Engineer: A phenylalanine on a helix sits in the middle of this site, on the RecQ mediated genome instability protein 1 N-terminal domain-containing protein from Albugo.

The target sequence is: MSADTTAKVFLAQLSACVHLAGQTKLNGKSVSRFWIQGIVVWLTSDSEECVIDDGSGLILIDLRHFNRAKPSDYAYTITVGEYWMFIGPLRPHILTQMEQKDVMRIEHGLLAHQMINLNDIAQERETLWFLEVTEYWRNVL

The starting nanobody is: DVQLVESGGGLVQPGGSLRLSCAASESNLLRYLMAWYRQGPGEQRELVAVIFRRDRTNYADSVKGRFTISRDNAKNMVYLLMSNLRPEDTAVYYCNRPFDDPWGQGTQVTVSS

Predicted complex (target, then binder):
Amino acid sequence: MSADTTAKVFLAQLSACVHLAGQTKLNGKSVSRFWIQGIVVWLTSDSEECVIDDGSGLILIDLRHFNRAKPSDYAYTITVGEYWMFIGPLRPHILTQMEQKDVMRIEHGLLAHQMINLNDIAQERETLWFLEVTEYWRNVL
Amino acid sequence: DVQLVESGGGLVQPGGSLRLSCAASESNLLRYLMAWYRQGPGEQRELVAVIFRRDRTNYADSVKGRFTISRDNAKNMVYLLMSNLRPEDTAVYYCNRPFDDPWGQGTQVTVSS
């Protein structure tokens, strides 16, 4: 069975994913990649990982694959406080707890295949994103 | 034992007002994206209002101009001010982080003459 499905999600939904036989399902739908959008709240000093807060939860973004695959003349900078989108598969494994005084658990990771800085239009995109995710799941029976 | 607790409901006449409150037992329960929902008799739960980062808001068309969502981060509270209430606003009202599964008991609002 071949499914190339990208699902729009808020991070609170990810704990309901079921992983069986190499497939990931959410609400009965097979999902190969997840589309998420949120604020960068943490970035590693080597810029190989960042944490996104979408208002419902947190996710760790692995940037290593994107960094190796991008064209050599493509440059980007991720800054804490910016609004970004990421698309990619989940990384289902135990995630490192942050060592800082902020006791926040990060239980999910995403391997970034695609990403876009949306910060210039963040306020409009946050509202639209909420509506888009709501609409995406409205017809799941 | 972590829950969001709704309160402030009651019986009110048409045209009246109520302020609903949503309290967290611990400060980390409220996320910056919070919403009010309602469920009337025999109806599906529907979104009423949502509050985003920097207190931007959005409302269902049926309540726009009559309801106001707000929050007080210092008190770990989210509010829904309901004005000019109508019989069709009768429902159990819930607050939650959007797309989260656990729901509280809600608070009943009944609009009747």

How do they meet?

Analyst: That residue is the target's Phe130, numbering sequentially along each chain rather than by an antibody scheme. The binder's Leu33, Leu47, Val50, Phe52, Pro98 and Phe99 gather around it, while its Arg31 and Arg53 form salt bridges with the target's Asp53 and Glu126, respectively. Every structure and effect on binding here comes from computation, not measurement.

Engineer: What does L33I/N58I do?

Analyst: Leu33 in CDR1 lies against the target's Phe10, Gly55 and Phe130, sharing a backbone hydrogen bond with Gly55. Asn58 in CDR2 only grazes target Thr127 and Leu131. The pair is a predicted gain and becomes the current lead. Ile33 trades Phe130 for Glu126, Ile58 settles against Leu131, and binder Arg56 loses a hydrogen bond to target Gln123. Added nonpolar contact may help, but this mutant cannot separate the mutations.

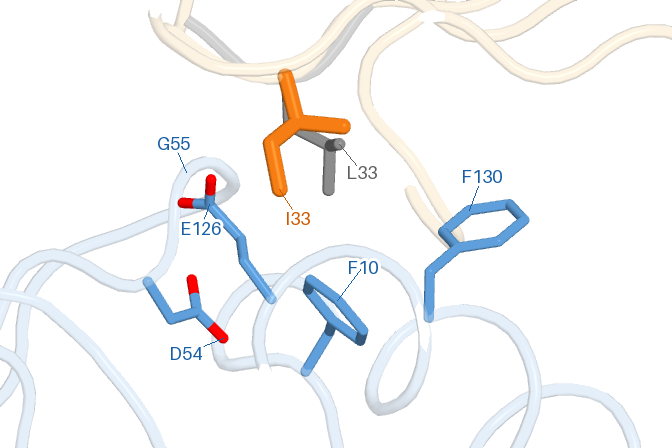
L33I beside target Phe10, Gly55, Glu126 and Phe130, with the old side chain gray, the new one orange and target residues blue. These views use one predicted model apiece and draw its polar contacts as dashes; some don't hold up in repeat predictions, and the text doesn't count them.

Engineer: And F99I, in CDR3?

Analyst: Phe99 spans the target's Phe10, Gln13, Phe130, Val133 and Thr134. The mutation is predicted to be severely damaging. No reliable pose emerges, so I can only infer that isoleucine is too small to cover this patch.

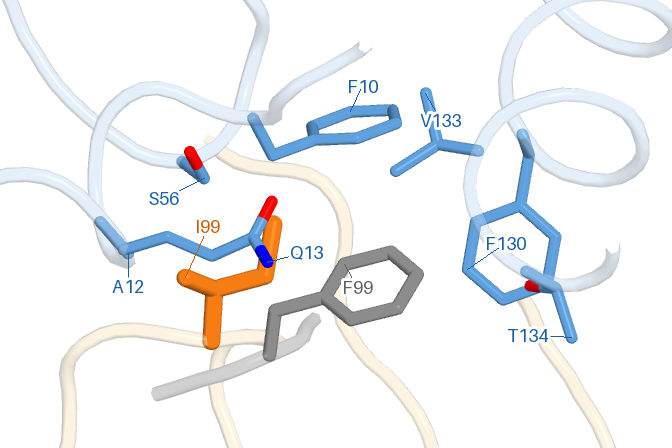
F99I laid onto the earlier design's pose, near target Phe10, Gln13, Phe130, Val133 and Thr134.

Engineer: What about introducing a charge with I58R?

Analyst: Ile58 rests on target Leu131. The calculation strongly disfavors arginine, even though Arg58 contacts target Thr127 and both it and binder Arg56 form salt bridges with Glu126. Those pairings may not repay the lost nonpolar contact and the cost of stripping water from charges.

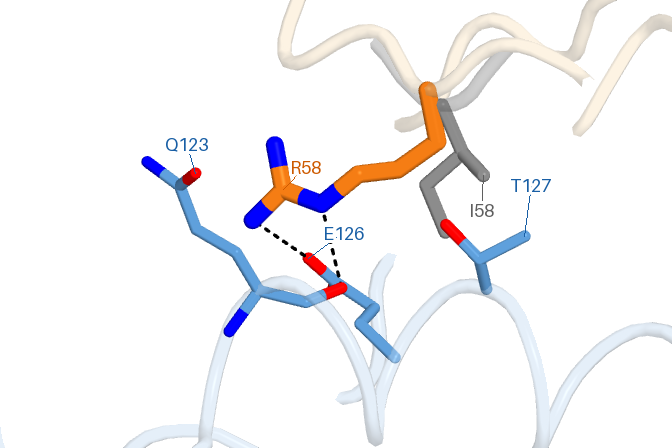
I58R near target Gln123, Glu126 and Thr127, with the old binder laid onto the new pose.

Engineer: How does R53H fare?

Analyst: Arg53, in CDR2, leans on target Ile39 and pairs with Glu126. Histidine is predicted to weaken binding. It hardly reaches either residue and, being shorter and mostly neutral, probably cannot replace the salt bridge.

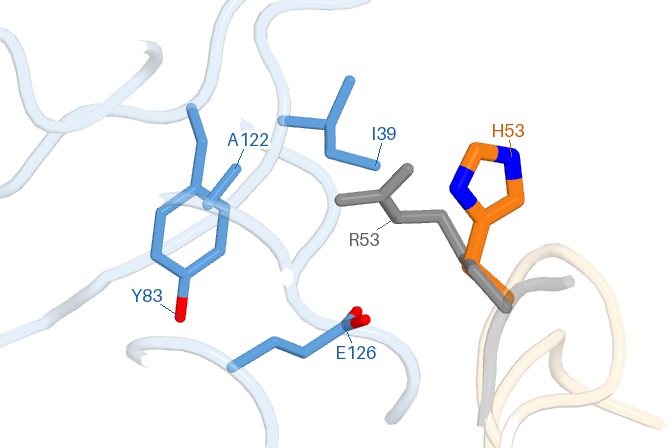
R53H with target Ile39, Tyr83, Ala122 and Glu126.

Engineer: What happens with I33T?

Analyst: Ile33 touches target Phe10, Gly55 and Glu126, and its backbone bonds to Gly55. Threonine brings a large predicted loss. The backbone bond survives but the packing disappears, suggesting that this position needs nonpolar bulk as well as a well-placed backbone.

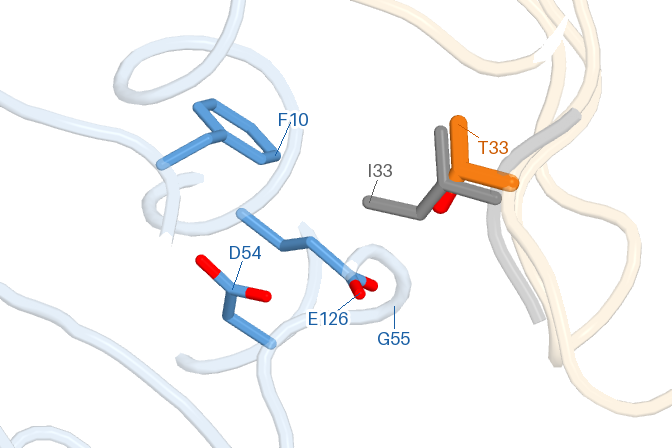
I33T with target Phe10, Asp54, Gly55 and Glu126.

Engineer: And R31T, also in CDR1?

Analyst: Arg31 forms a salt bridge with target Asp53 and lies along Gly55 and Ser56. Threonine is predicted to be tolerated, with essentially no change, and is not carried forward. It still contacts both loop residues and hydrogen-bonds to the Gly55 backbone, which may offset the missing salt bridge.

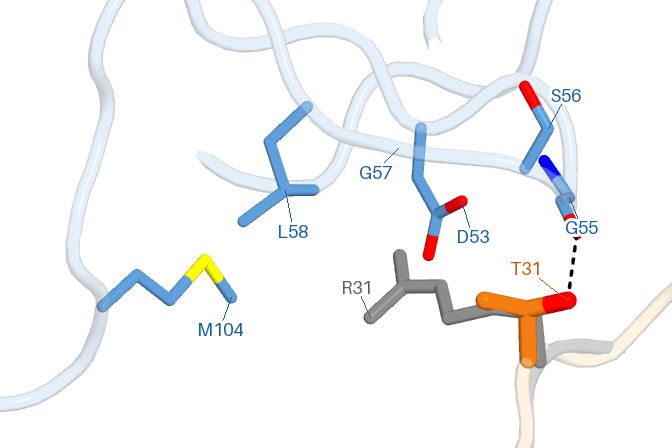
R31T with target Asp53, Gly55 and Ser56.

Engineer: What does D100S do?

Analyst: Asp100, in CDR3, sits against target Ala12. Serine is predicted to be advantageous, and joins L33I/N58I in the current lead. Ser100 only brushes Ala12, so the contacts do not explain the gain. Removing an unpaired charge from the interface edge is one possibility.

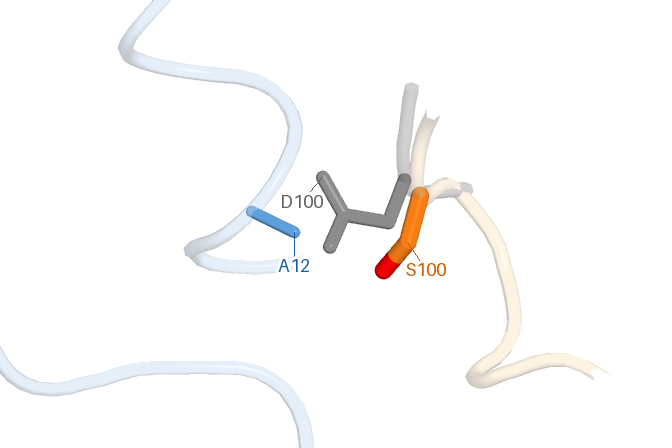
D100S beside target Ala12.

Engineer: Suppose two aromatics become aliphatic, as in Y32L/F52V?

Analyst: In the current lead, Tyr32 of CDR1 just skims target Gly55, while Phe52 of CDR2 presses against Glu126, Thr127 and Phe130. This mutant is predicted to weaken binding greatly. Leu32 stays marginal, and Val52 keeps only a faint contact with Thr127. Binder Ile58 picks up Thr127 and Leu131, but Arg53 loses its Asp53 salt bridge and Gly55 contact. The missing Phe52 ring is the likelier cause, though neither mutation is isolated.

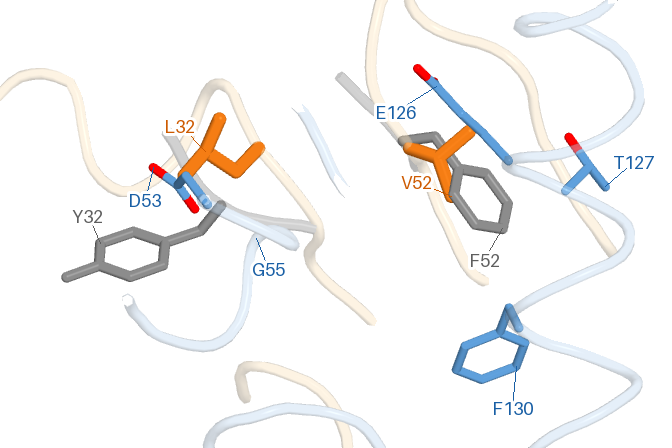
Y32L/F52V with target Asp53, Gly55, Glu126, Thr127 and Phe130.

Engineer: What does R53H do with Ser100 present?

Analyst: Binder Arg53 now lies against target Ile39, Asp54 and Gly55, hydrogen-bonds to the Asp53 backbone, and forms salt bridges with Asp53 and Glu126. Histidine is again a predicted loss. It retains only Ile39, although binder Tyr32 gains contact with Gly55. Arginine's reach and charge seem to suit this acidic patch.

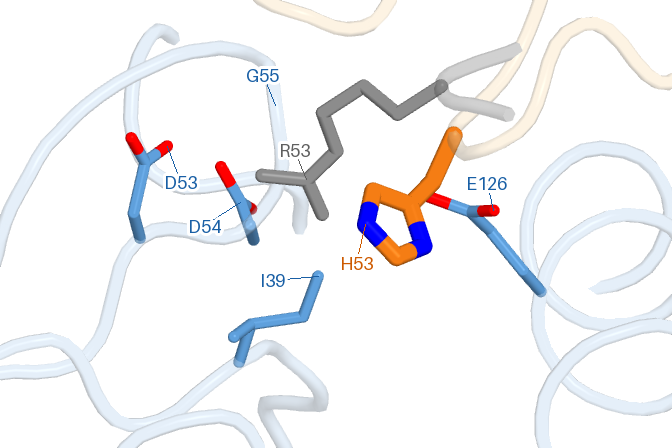
R53H with target Ile39, Asp53, Asp54, Gly55 and Glu126.

Engineer: How about Y32K/R97K?

Analyst: Both sit at the fringe, Tyr32 grazing target Gly55 and Arg97, in CDR3, grazing Ser56. The pair is disfavored by the calculation. The lysines make the same faint contacts, leaving the loss unexplained and neither mutation singled out.

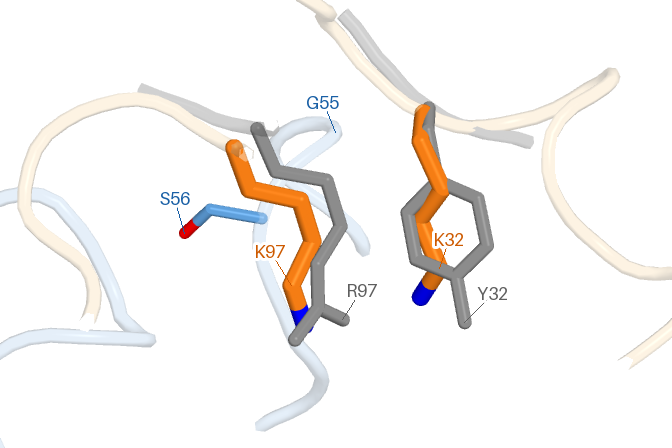
Y32K/R97K beside target Gly55 and Ser56.

Engineer: F52Y adds a hydroxyl. What follows?

Analyst: Phe52 covers Glu126, Thr127 and Phe130 on the target helix. Tyrosine is predicted to be highly damaging. It keeps Glu126 and Thr127, but both it and binder Ile58 lose Phe130, while Pro98 gains target Phe10. Accommodating the hydroxyl may shift the ring. Valine here also loses Phe130, consistent with that contact mattering.

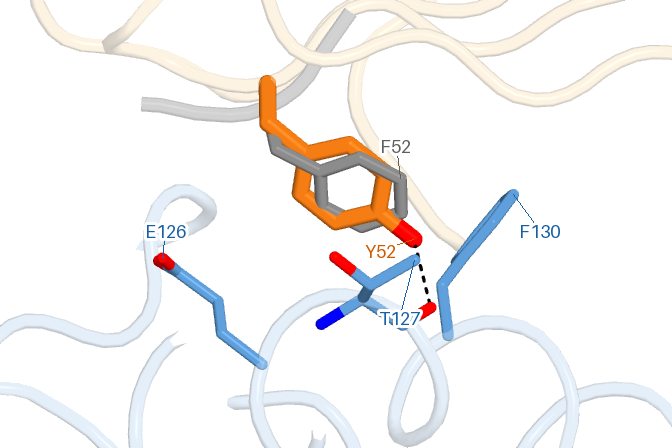
F52Y with target Glu126, Thr127 and Phe130.

Engineer: And the combination Y32L/R53H?

Analyst: Tyr32 scarcely meets target Gly55, whereas Arg53 links Ile39, Asp53, the adjoining loop and Glu126. Together the mutations are predicted to weaken binding. Leu32 remains peripheral. His53 touches Ile39 and Glu126 and hydrogen-bonds to the latter, but those bonds probably fall short of arginine's salt bridges, in keeping with the loss for R53H alone.

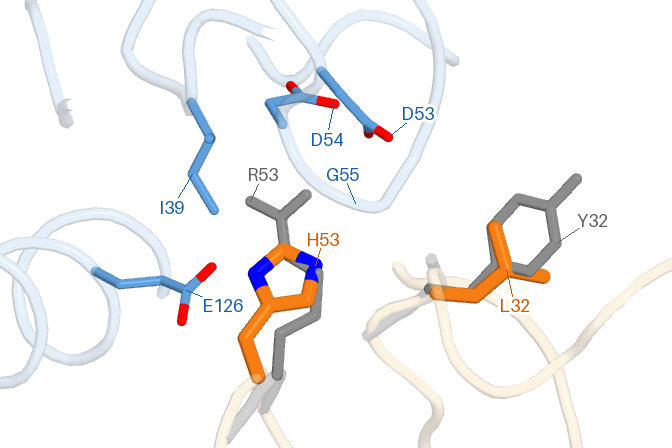
Y32L/R53H with target Ile39, Asp53, Gly55 and Glu126.

Engineer: What if I58N restores the starting residue?

Analyst: In the current lead, Ile58 contacts target Phe130. Reverting it is a large predicted loss. Asn58 finds no stable partner, and binder Arg53 lets go of target Asp53 and Gly55, although Arg31 and Tyr32 gain contacts in that region. This isolates the value of Ile58 in this design. With arginine also disfavored, nonpolar character is the likely requirement.

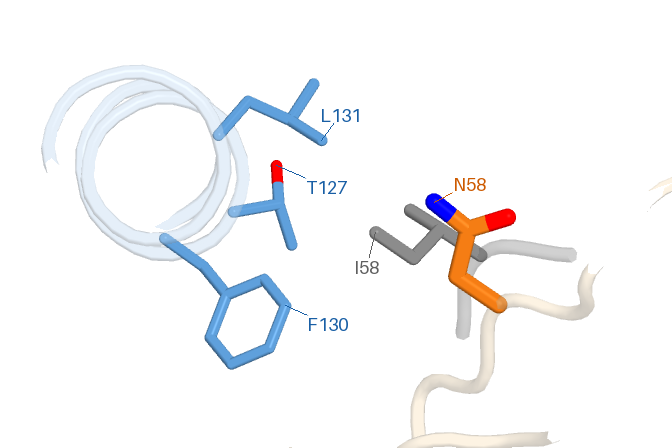
I58N with target Thr127, Phe130 and Leu131.

Engineer: How does R56Y/F99N fare?

Analyst: Arg56, in CDR2, hydrogen-bonds to target Thr127, and Phe99 covers Phe10, Gln13, Phe130, Val133 and Thr134. The calculation heavily disfavors this mutant. Tyr56 rests on Thr127, while Asn99 keeps only Phe10 and Gln13. Elsewhere on the binder, Ile33 loses Phe10 and Ile58 loses Phe130, though Pro98 gains Phe10 and Ser56. Losing the Phe99 ring plausibly dominates, given F99I, but R56Y may contribute.

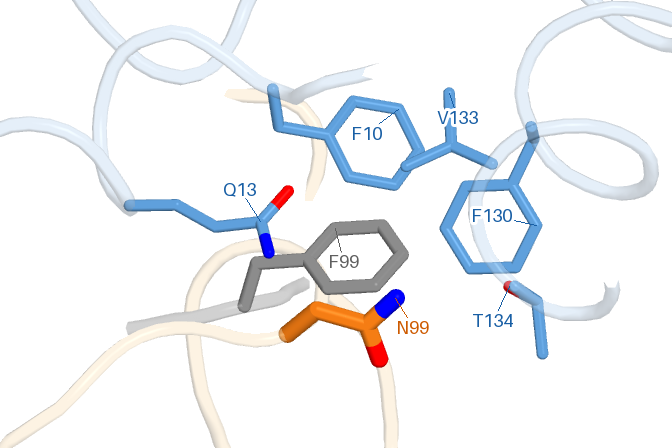
F99N with target Phe10, Gln13, Phe130, Val133 and Thr134.

Engineer: And R53K, which keeps the charge?

Analyst: Arg53 pairs with target Asp53 and Glu126 while lying across Ile39, Asp54 and Gly55. Lysine is predicted to weaken binding sharply. It makes only glancing contact with Ile39 and Glu126, while binder Ile58 gains Thr127. Charge alone seems insufficient: arginine's broad guanidinium group can engage several partners at once, which neither lysine nor histidine appears to match here.

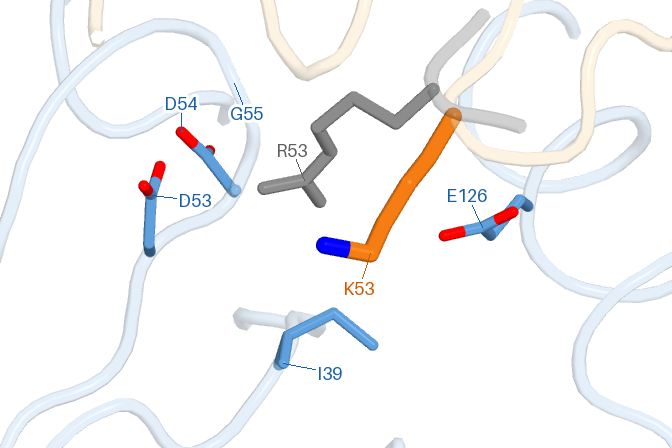
R53K with target Ile39, Asp53, Asp54, Gly55 and Glu126.

Engineer: Which design comes out best overall?

Analyst: L33I/N58I/D100S, a large predicted gain over the start, with moderate confidence in its modelled interface.

Its sequence is: DVQLVESGGGLVQPGGSLRLSCAASESNLLRYIMAWYRQGPGEQRELVAVIFRRDRTIYADSVKGRFTISRDNAKNMVYLLMSNLRPEDTAVYYCNRPFSDPWGQGTQVTVSS

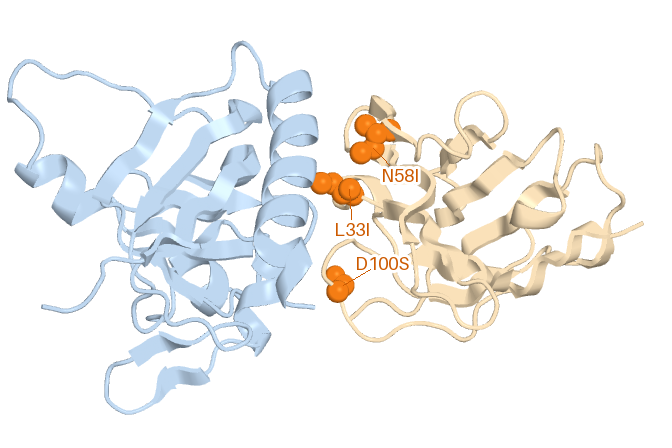
The whole final complex, with the target pale blue, the binder pale orange and the side chains changed by L33I/N58I/D100S as orange spheres.

Engineer: So what does this target want from a binder?

Analyst: The predictions favor a nonpolar cluster around target Phe130: phenylalanines at binder positions 52 and 99 and isoleucine at 58, alongside Leu47, Val50 and Pro98, which go unvaried. They favor a bulky aliphatic residue at binder position 33, against target Phe10 and backbone-bonded to Gly55, and arginine at 53, spanning target Asp53 and Glu126. At the binder's edge, serine is preferred to aspartate at 100, and position 31 tolerates threonine.

The calculations argue against shrinking either phenylalanine, adding a hydroxyl at 52, putting polar residues at 33 or 58, and replacing Arg53 with lysine or histidine. Fringe positions are not automatically free to change, and a new salt bridge need not bring a predicted gain when it displaces nonpolar packing.